# Shaping a minibinder against a cyanobacterial PD-(D/E)XK nuclease family protein

The target is a PD-(D/E)XK nuclease family protein from Cyanophyceae, and the sequence used here may represent a single domain of it.

Target sequence: MQHAKPYWDSIEPVLQDIHEVRLVEGSVFHYDLSYAGRVDCVASYKGIPCVCDWKTADKPKGSVERLRDSPLQLAAYMGAVNQFYQEYGIHLRHALLVVAVPEMPAEVFWFEPDNMMIYWQQWERRVGEFWQRRGTMTPSSI

The binder is a 92-residue miniprotein with this starting sequence: GVYMLTDKERVGVKKLNKLKKEIYSAFKKELKKNPKKYDKEDEDEAAKRMLKRYAGKIKEISKLVSDEELEAFLNPMTGLLKRRLRKFQRSR

Here is the predicted structure of the unmutated complex.
Amino acid sequence: MQHAKPYWDSIEPVLQDIHEVRLVEGSVFHYDLSYAGRVDCVASYKGIPCVCDWKTADKPKGSVERLRDSPLQLAAYMGAVNQFYQEYGIHLRHALLVVAVPEMPAEVFWFEPDNMMIYWQQWERRVGEFWQRRGTMTPSSI
Amino acid sequence: GVYMLTDKERVGVKKLNKLKKEIYSAFKKELKKNPKKYDKEDEDEAAKRMLKRYAGKIKEISKLVSDEELEAFLNPMTGLLKRRLRKFQRSR
């Protein structure tokens, strides 16, 4: 109970800017690329629809590079959401990653459409490589 | 996290995608044919009834995917149906 409060105090001001929650801990598919995942949240941040991810850390990450594969994962979630809701009026272009840090304001990473496009292209390449490796079999295999 | 589907799961998910389109199209037609029935219809009941019509097809496809993957279809499908009904009711 008290152990969680410093993280709550850290992130709560950012949550004041989260509205129009559409999905919480939702499973998503990308039907054409054949991957799945579970996205923490789809909502609007300061009026802009996005995929959202929440993390806790003892210290700020300090840079996008220290987020490792998190931006790639956000792009994968965004692509899956966009494909499922294709033609139904939902198209996300932004992502939000928030790191709750005790006794500090949460660290906010806001990814704009150009950022997300780059991460999506990287994700597509990874998916393509995955399927290419599965299609590459030795002559003695089957 | 994010994970890749098996070959069996890909078949199942492809079938779910087709079923999504079939269910949504059928619901749109239902709203047009029976507007008075749906003017004040409860959205939870409408979505549940609509999905029950496809329970047999869903059961067959569920043999190809995990329970979590089936949930990944059913929950947003329910949301789409509710959203479509709300849009219909607001336009009335």

The site on the target has three neighbouring parts. Strands and a loop from S27 to R38 present exposed backbone and the rings of F29 and Y31. Beside them, Y35 joins helical residues, including A76, Y77, W123, V127, F130 and W131, in a hydrophobic surface. A helical stretch from Q83 to Y88 mixes aromatic and polar side chains.

The starting binder pairs its first strand with the target backbone and rests V2 and M4 on the hydrophobic surface. Its helices 1 and 4 cover target F29, Y31 and the stretch around F84.

All structures and effects on binding described here are inferred by computation, not observed in experiments. Each design is made from, and compared with, the best one so far, called the reference.

## Helix 4 and the target's aromatic helical stretch

The first design carries P76->Y in binder helix 4, where the proline rests against target F84. The result is a large predicted gain, and this design becomes the reference. The tyrosine keeps the F84 contact, reaches target Y85 and Y88, and hydrogen bonds to E87, with a backbone hydrogen bond to Y88 as well. Binder K20 also trades target F84 for a salt bridge with E87. A ring with a polar tip probably suits this mixed aromatic and acidic surface.

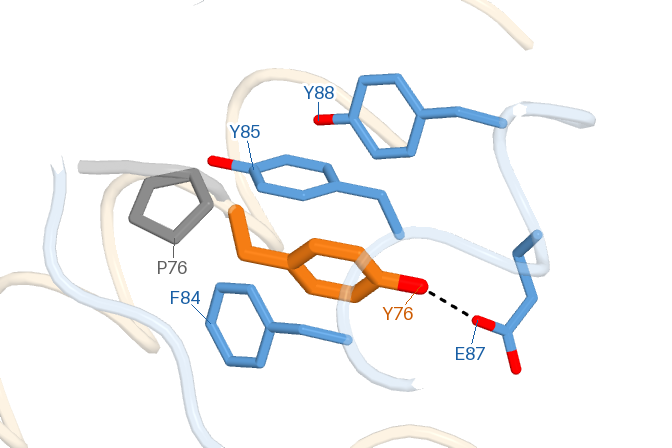
P76->Y, with the old side chain in gray, the new one in orange, and target F84, Y85, E87 and Y88 in blue. The close-ups each come from a single predicted structure, whose polar contacts are dashed; the text goes by what most predictions agree on, which may be fewer bonds.

Further along the helix, R83->W replaces an arginine that lies against target Y88 and hydrogen bonds to its backbone. The design ranks better, so W83 is carried forward. The tryptophan gives up the hydrogen bond but stays on Y88, where its broad ring may be the better partner. Elsewhere, binder K14 gains a hydrogen bond to the backbone of target D32.

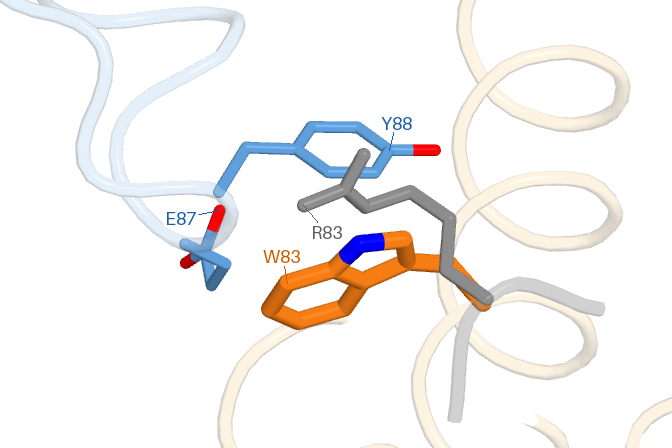
R83->W beside target E87 and Y88.

## Along the binder's helices and first strand

L16->R changes a helix 1 leucine that only grazes target F29 and Y31. Predicted binding is much weaker. The arginine makes little contact itself, while hydrogen bonds from binder K14 to target D32 and from binder E68 to target S27 disappear. The leucine may help seat the binder's helices, a job for which a charged side chain is poorly suited.

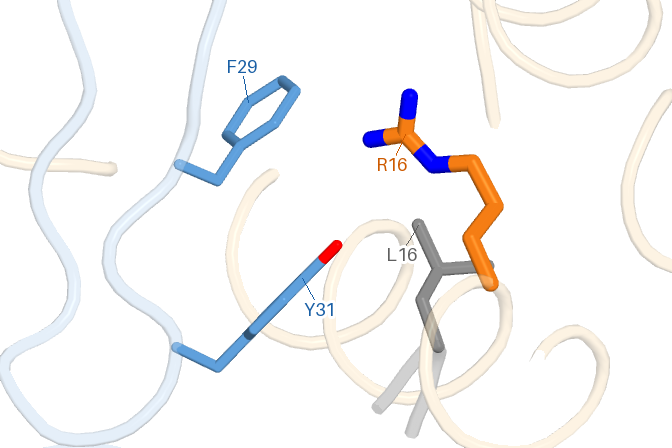
L16->R near target F29 and Y31.

In helix 4, L80->M alters a residue that touches target E87 and Y88 and has a backbone hydrogen bond to Y88. This design ranks lower. Methionine keeps all of those contacts, so they do not explain the loss, although a few interactions shift elsewhere.

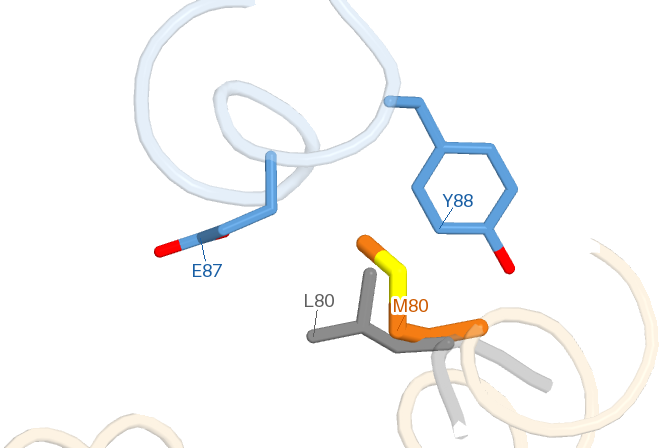
L80->M next to target E87 and Y88.

The next design combines L5->H/V13->G/A72->N. Binder L5 lies against target S34 and Y35, V13 against F29 and Y31, and A72 against S27. The modelled interface deteriorates sharply. The histidine preserves the leucine's contacts, including backbone pairing with S34, and the asparagine meets target F29 and F84, but the glycine hardly reaches Y31. Removing the valine uncovers aromatic surface and may loosen helix 1, though no single substitution can be blamed.

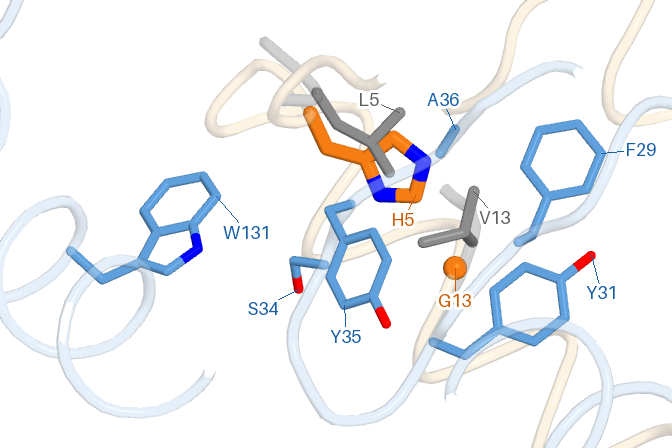
L5->H and V13->G with target F29, Y31, S34 and Y35.

M4->F/N17->V/Y76->Q spans the site. Binder M4 sits among target Y35, W123, V127, F130 and W131, N17 touches Y31, and Y76 engages F84, Y85, E87 and Y88. The design ranks far worse, and the binder shifts on the target. The phenylalanine keeps the methionine's partners and the valine adds target F84, while the glutamine leaves E87 and Y88, touching L23 and hydrogen bonding to Y85. Losing the tyrosine is a plausible cause, but its effect is not isolated.

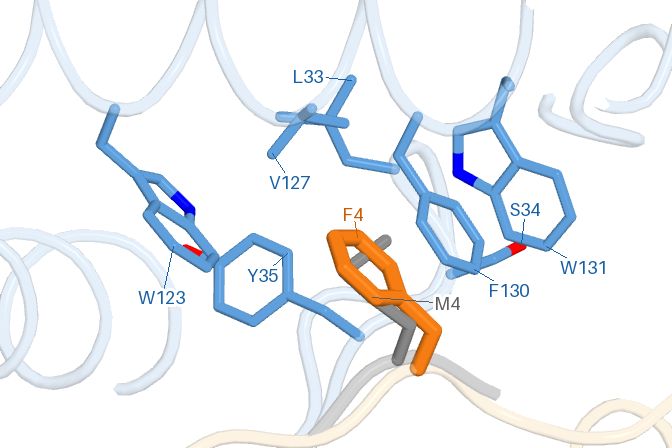
M4->F among target Y35, W123, V127, F130 and W131.

D67->P/E68->K/E69->L changes consecutive acidic residues in helix 4. Binder D67 has no lasting target contact, E68 hydrogen bonds to target S27 and forms a salt bridge with R38, and E69 leans on F29. The combination ranks higher, and all three substitutions enter the reference. P67 stays clear of the target, L69 covers target F29, and binder F73 now reaches target Y31. K68, however, puts a positive charge near target R38. A better hydrophobic match to F29 may outweigh that repulsion, but the gain can be credited only to the group.

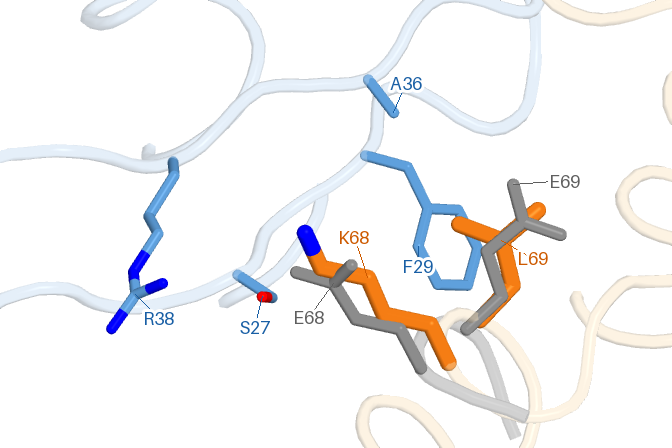
E68->K and E69->L facing target S27, F29, A36 and R38.

## The surfaces around target F84 and W131

Y76->V puts a short, branched side chain where the tyrosine touches target F84, Y85 and Y88 and hydrogen bonds to E87. This brings a predicted loss. Valine still meets F84 and Y85 but not E87 or Y88, which suggests that hydrophobic contact is only part of what the tyrosine supplies.

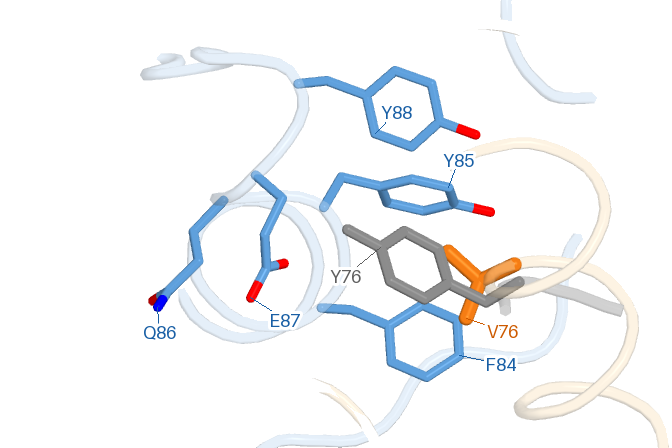
Y76->V beside target F84, Y85, E87 and Y88.

In helix 1, R10->K exchanges an arginine lying against target S34 and W131 for another positive residue. The ranking is essentially unchanged, and the reference keeps R10. Lysine touches the same residues, so the arginine's guanidinium group appears dispensable.

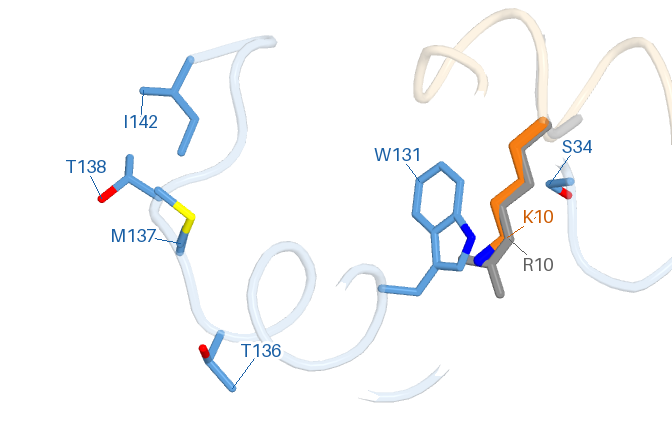
R10->K near target S34 and W131.

Y76->L replaces the tyrosine that spans target F84, Y85, E87 and Y88 with a medium-sized aliphatic residue. The design ranks far lower. Leucine keeps F84 and Y85 but turns toward target V28 and F29, and the binder settles into a different pose, losing the salt bridge from its D7 to target R134. Like valine, leucine lacks a polar tip for E87, a link that may help hold the whole binder in place.

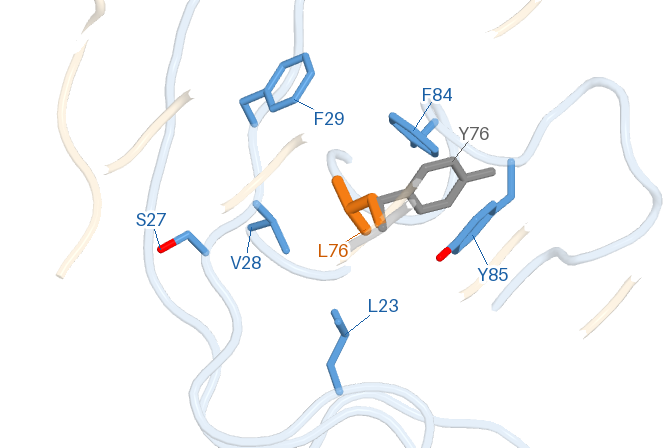
Y76->L, with the old binder laid onto the new pose, near target V28, F29, F84 and Y85.

A72->R lengthens a small helix 4 side chain that touches target S27. Predicted binding stays about level, and A72 is retained. The arginine reaches target F29 and F84 and hydrogen bonds to Y85 and the S27 backbone, while binder Y76 loses its bond to the backbone of target E87. The new contacts may only repay that loss and the cost of ordering a long, charged side chain.

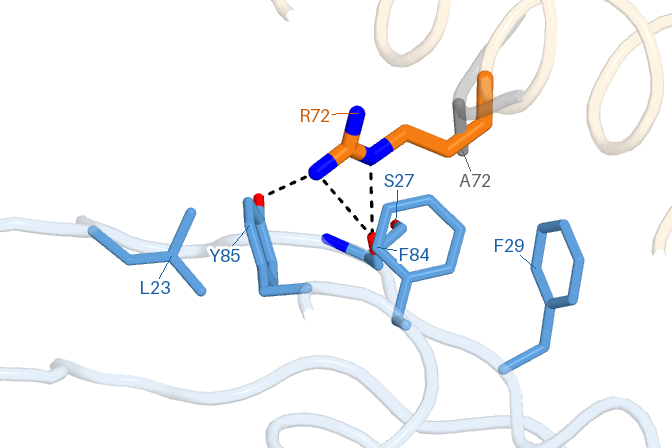
A72->R among target S27, F29, F84 and Y85.

V2->M/Y3->F/Y76->W alters the first strand together with the tyrosine bonded to target E87. Binder V2 nestles against target Y35, A76, Y77 and W123, and binder Y3 pairs its backbone with target A36. A large predicted loss follows. The strand keeps these contacts, but the tryptophan leaves E87 and Y88 for target L23, V28 and V81, and binder M4 loses target W123. The larger ring may be unable to sit as tyrosine does, although the strand substitutions could also contribute.

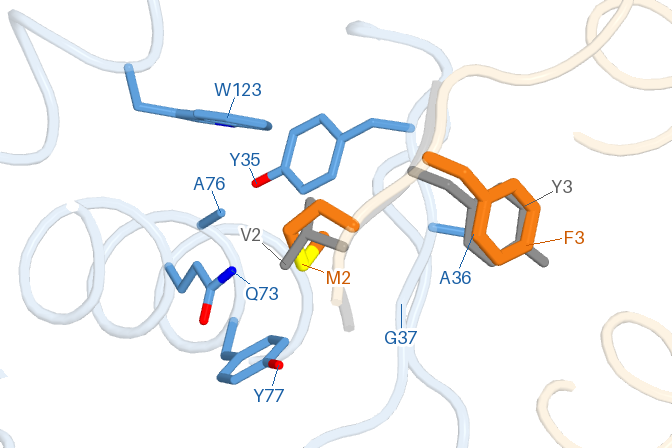
V2->M and Y3->F with target Y35, A36, G37, A76, Y77 and W123.

V2->F/D7->R/Y76->F changes the same valine and tyrosine, along with the aspartate that forms a salt bridge with target R134. The modelled interface deteriorates greatly, and the binder moves. F2 adds target G37 and Q73 to the valine's partners, R7 finds no stable partner, and F76 turns toward target L23, V28 and V81. Phenylalanine lacks only the tyrosine's hydroxyl, so this fits a role for the E87 hydrogen bond. The charge reversal and the bulkier strand are also possible causes.

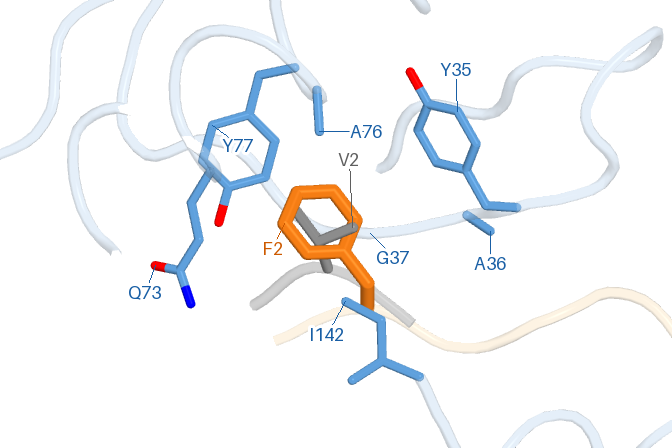
V2->F with target Y35, G37, Q73, A76 and Y77.

R10->Y places a neutral ring where the arginine meets target S34 and W131. The design ranks about the same and is not carried forward. Tyrosine keeps both partners, and binder V13 and K14 pick up contacts with S34. Together with the lysine result, this suggests that position 10 has no particular need for a positive charge.

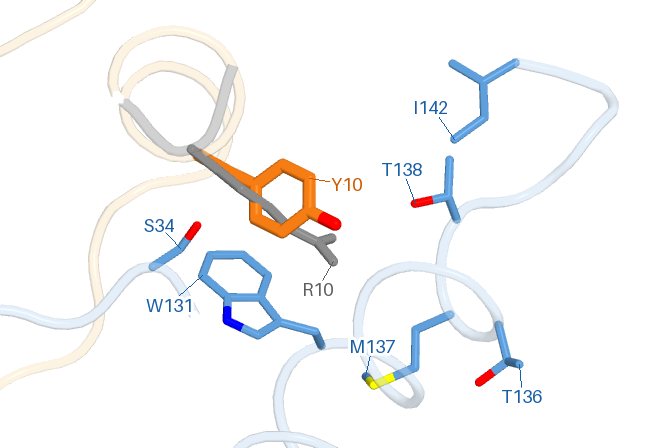
R10->Y beside target S34 and W131.

## Contacts with target E87 and S27

K20->Y replaces the helix 1 lysine that lies against target Y31 and forms a salt bridge with E87. Predicted binding is far weaker. The tyrosine touches both residues and hydrogen bonds to E87, but the charge pair is gone, and binder Y76 loses its own hydrogen bonds to E87. The lysine probably both complements the glutamate's charge and positions it for Y76.

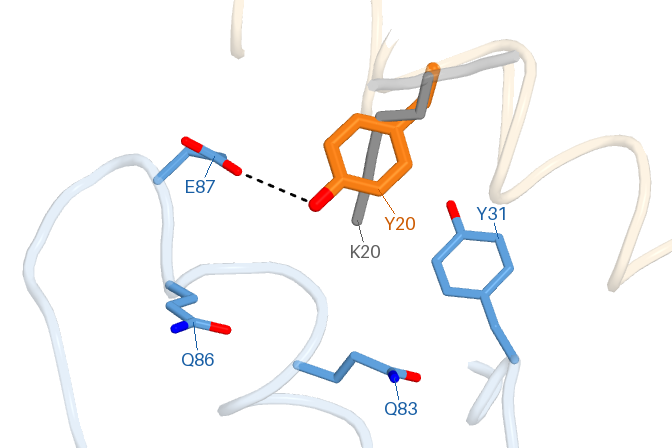
K20->Y near target Y31, Q83, Q86 and E87.

A72->G removes the methyl group that touches target S27. The design ranks much worse. Glycine makes no sustained target contact, and losses appear elsewhere, with binder F73 leaving target Y31 and binder M4 leaving target W123. Alanine favors helices far more than glycine does, so it may steady helix 4 as well as fill a small space.

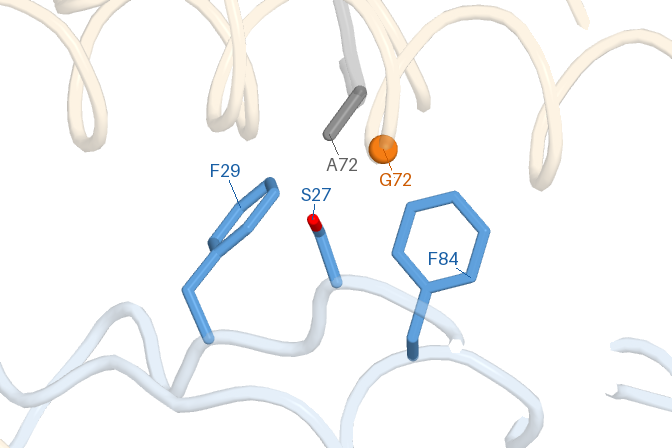
A72->G with target S27, F29 and F84.

Y3->L/D7->E/K20->E changes the strand residue paired with target A36 and the salt-bridge partners of target R134 and E87. The outcome is a large predicted loss. L3 keeps the backbone pairing but no longer rests against A36, E7 fails to hold R134 despite its conserved charge, and E20 hydrogen bonds to target Y31 while leaving E87. Repulsion between binder E20 and target E87 is a likely contributor, though it cannot be separated from the other changes.

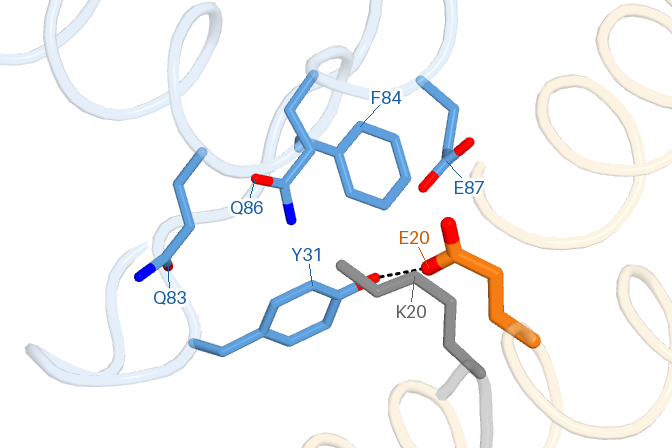
K20->E near target Y31, F84 and E87.

A72->Y puts an aromatic ring in place of the alanine that touches target S27. The design ranks lower. The tyrosine stays on S27 and adds a hydrogen bond to it, so the contacts give no clear reason for the loss. A rigid ring may be harder to accommodate here than a flexible arginine.

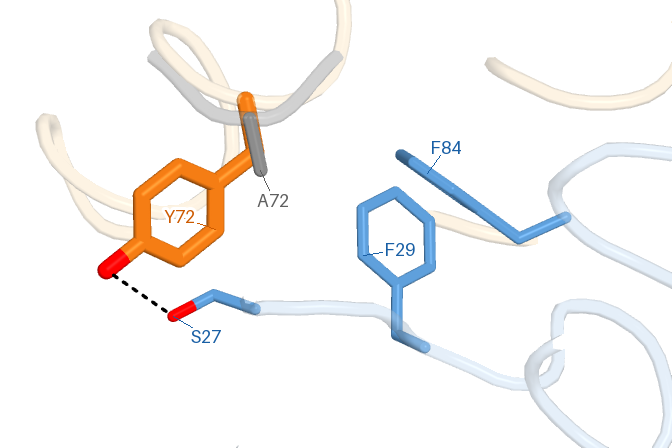
A72->Y beside target S27, F29 and F84.

## The interface as a whole

The best design carries D67->P/E68->K/E69->L/P76->Y/R83->W. It ranks far better than the starting binder, and its interface is predicted with confidence.

Final sequence: GVYMLTDKERVGVKKLNKLKKEIYSAFKKELKKNPKKYDKEDEDEAAKRMLKRYAGKIKEISKLVSPKLLEAFLNYMTGLLKWRLRKFQRSR

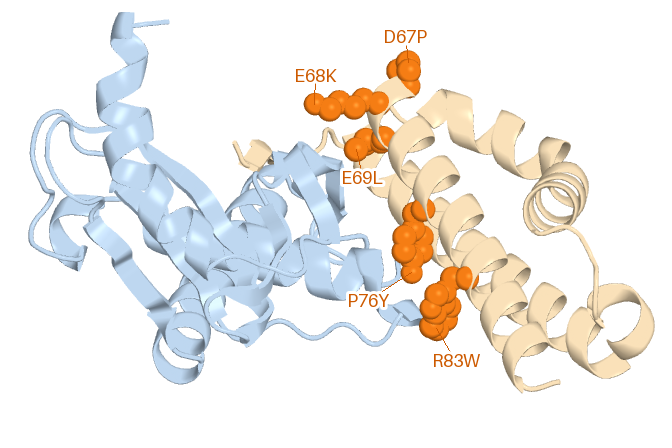
The final complex, with the target in pale blue, the binder in pale orange, and side chains that differ from the start as orange spheres.

The predictions favor, above all, a binder that engages both the rings and the charge of the target's F84 to Y88 stretch. Tyrosine at binder position 76 covers the rings and hydrogen bonds to E87, while lysine at 20 supplies the opposite charge. Every design that replaces either ranks lower. Nearby, against target Y88, tryptophan is preferred to arginine at binder position 83, and leucine to methionine at 80.

Across the site, the favored design pairs the backbone of binder Y3 and L5 with target A36 and S34, sets V2 and M4 on the hydrophobic surface, and links D7 to target R134. These positions change only in combinations, so their individual preferences remain uncertain. Over target F29 and Y31, it places the nonpolar binder residues V13, L69 and F73. L69 arrives together with P67 and K68, so that gain is no evidence that a positive charge beside target R38 helps.

Binder position 72 is best left as alanine, with arginine tolerated, while position 10 accepts arginine, lysine or tyrosine. The predictions argue against glycine or tyrosine at 72, arginine at 16, and substitutions that give up the interactions of K20 and Y76 with target E87, even when they add contacts elsewhere.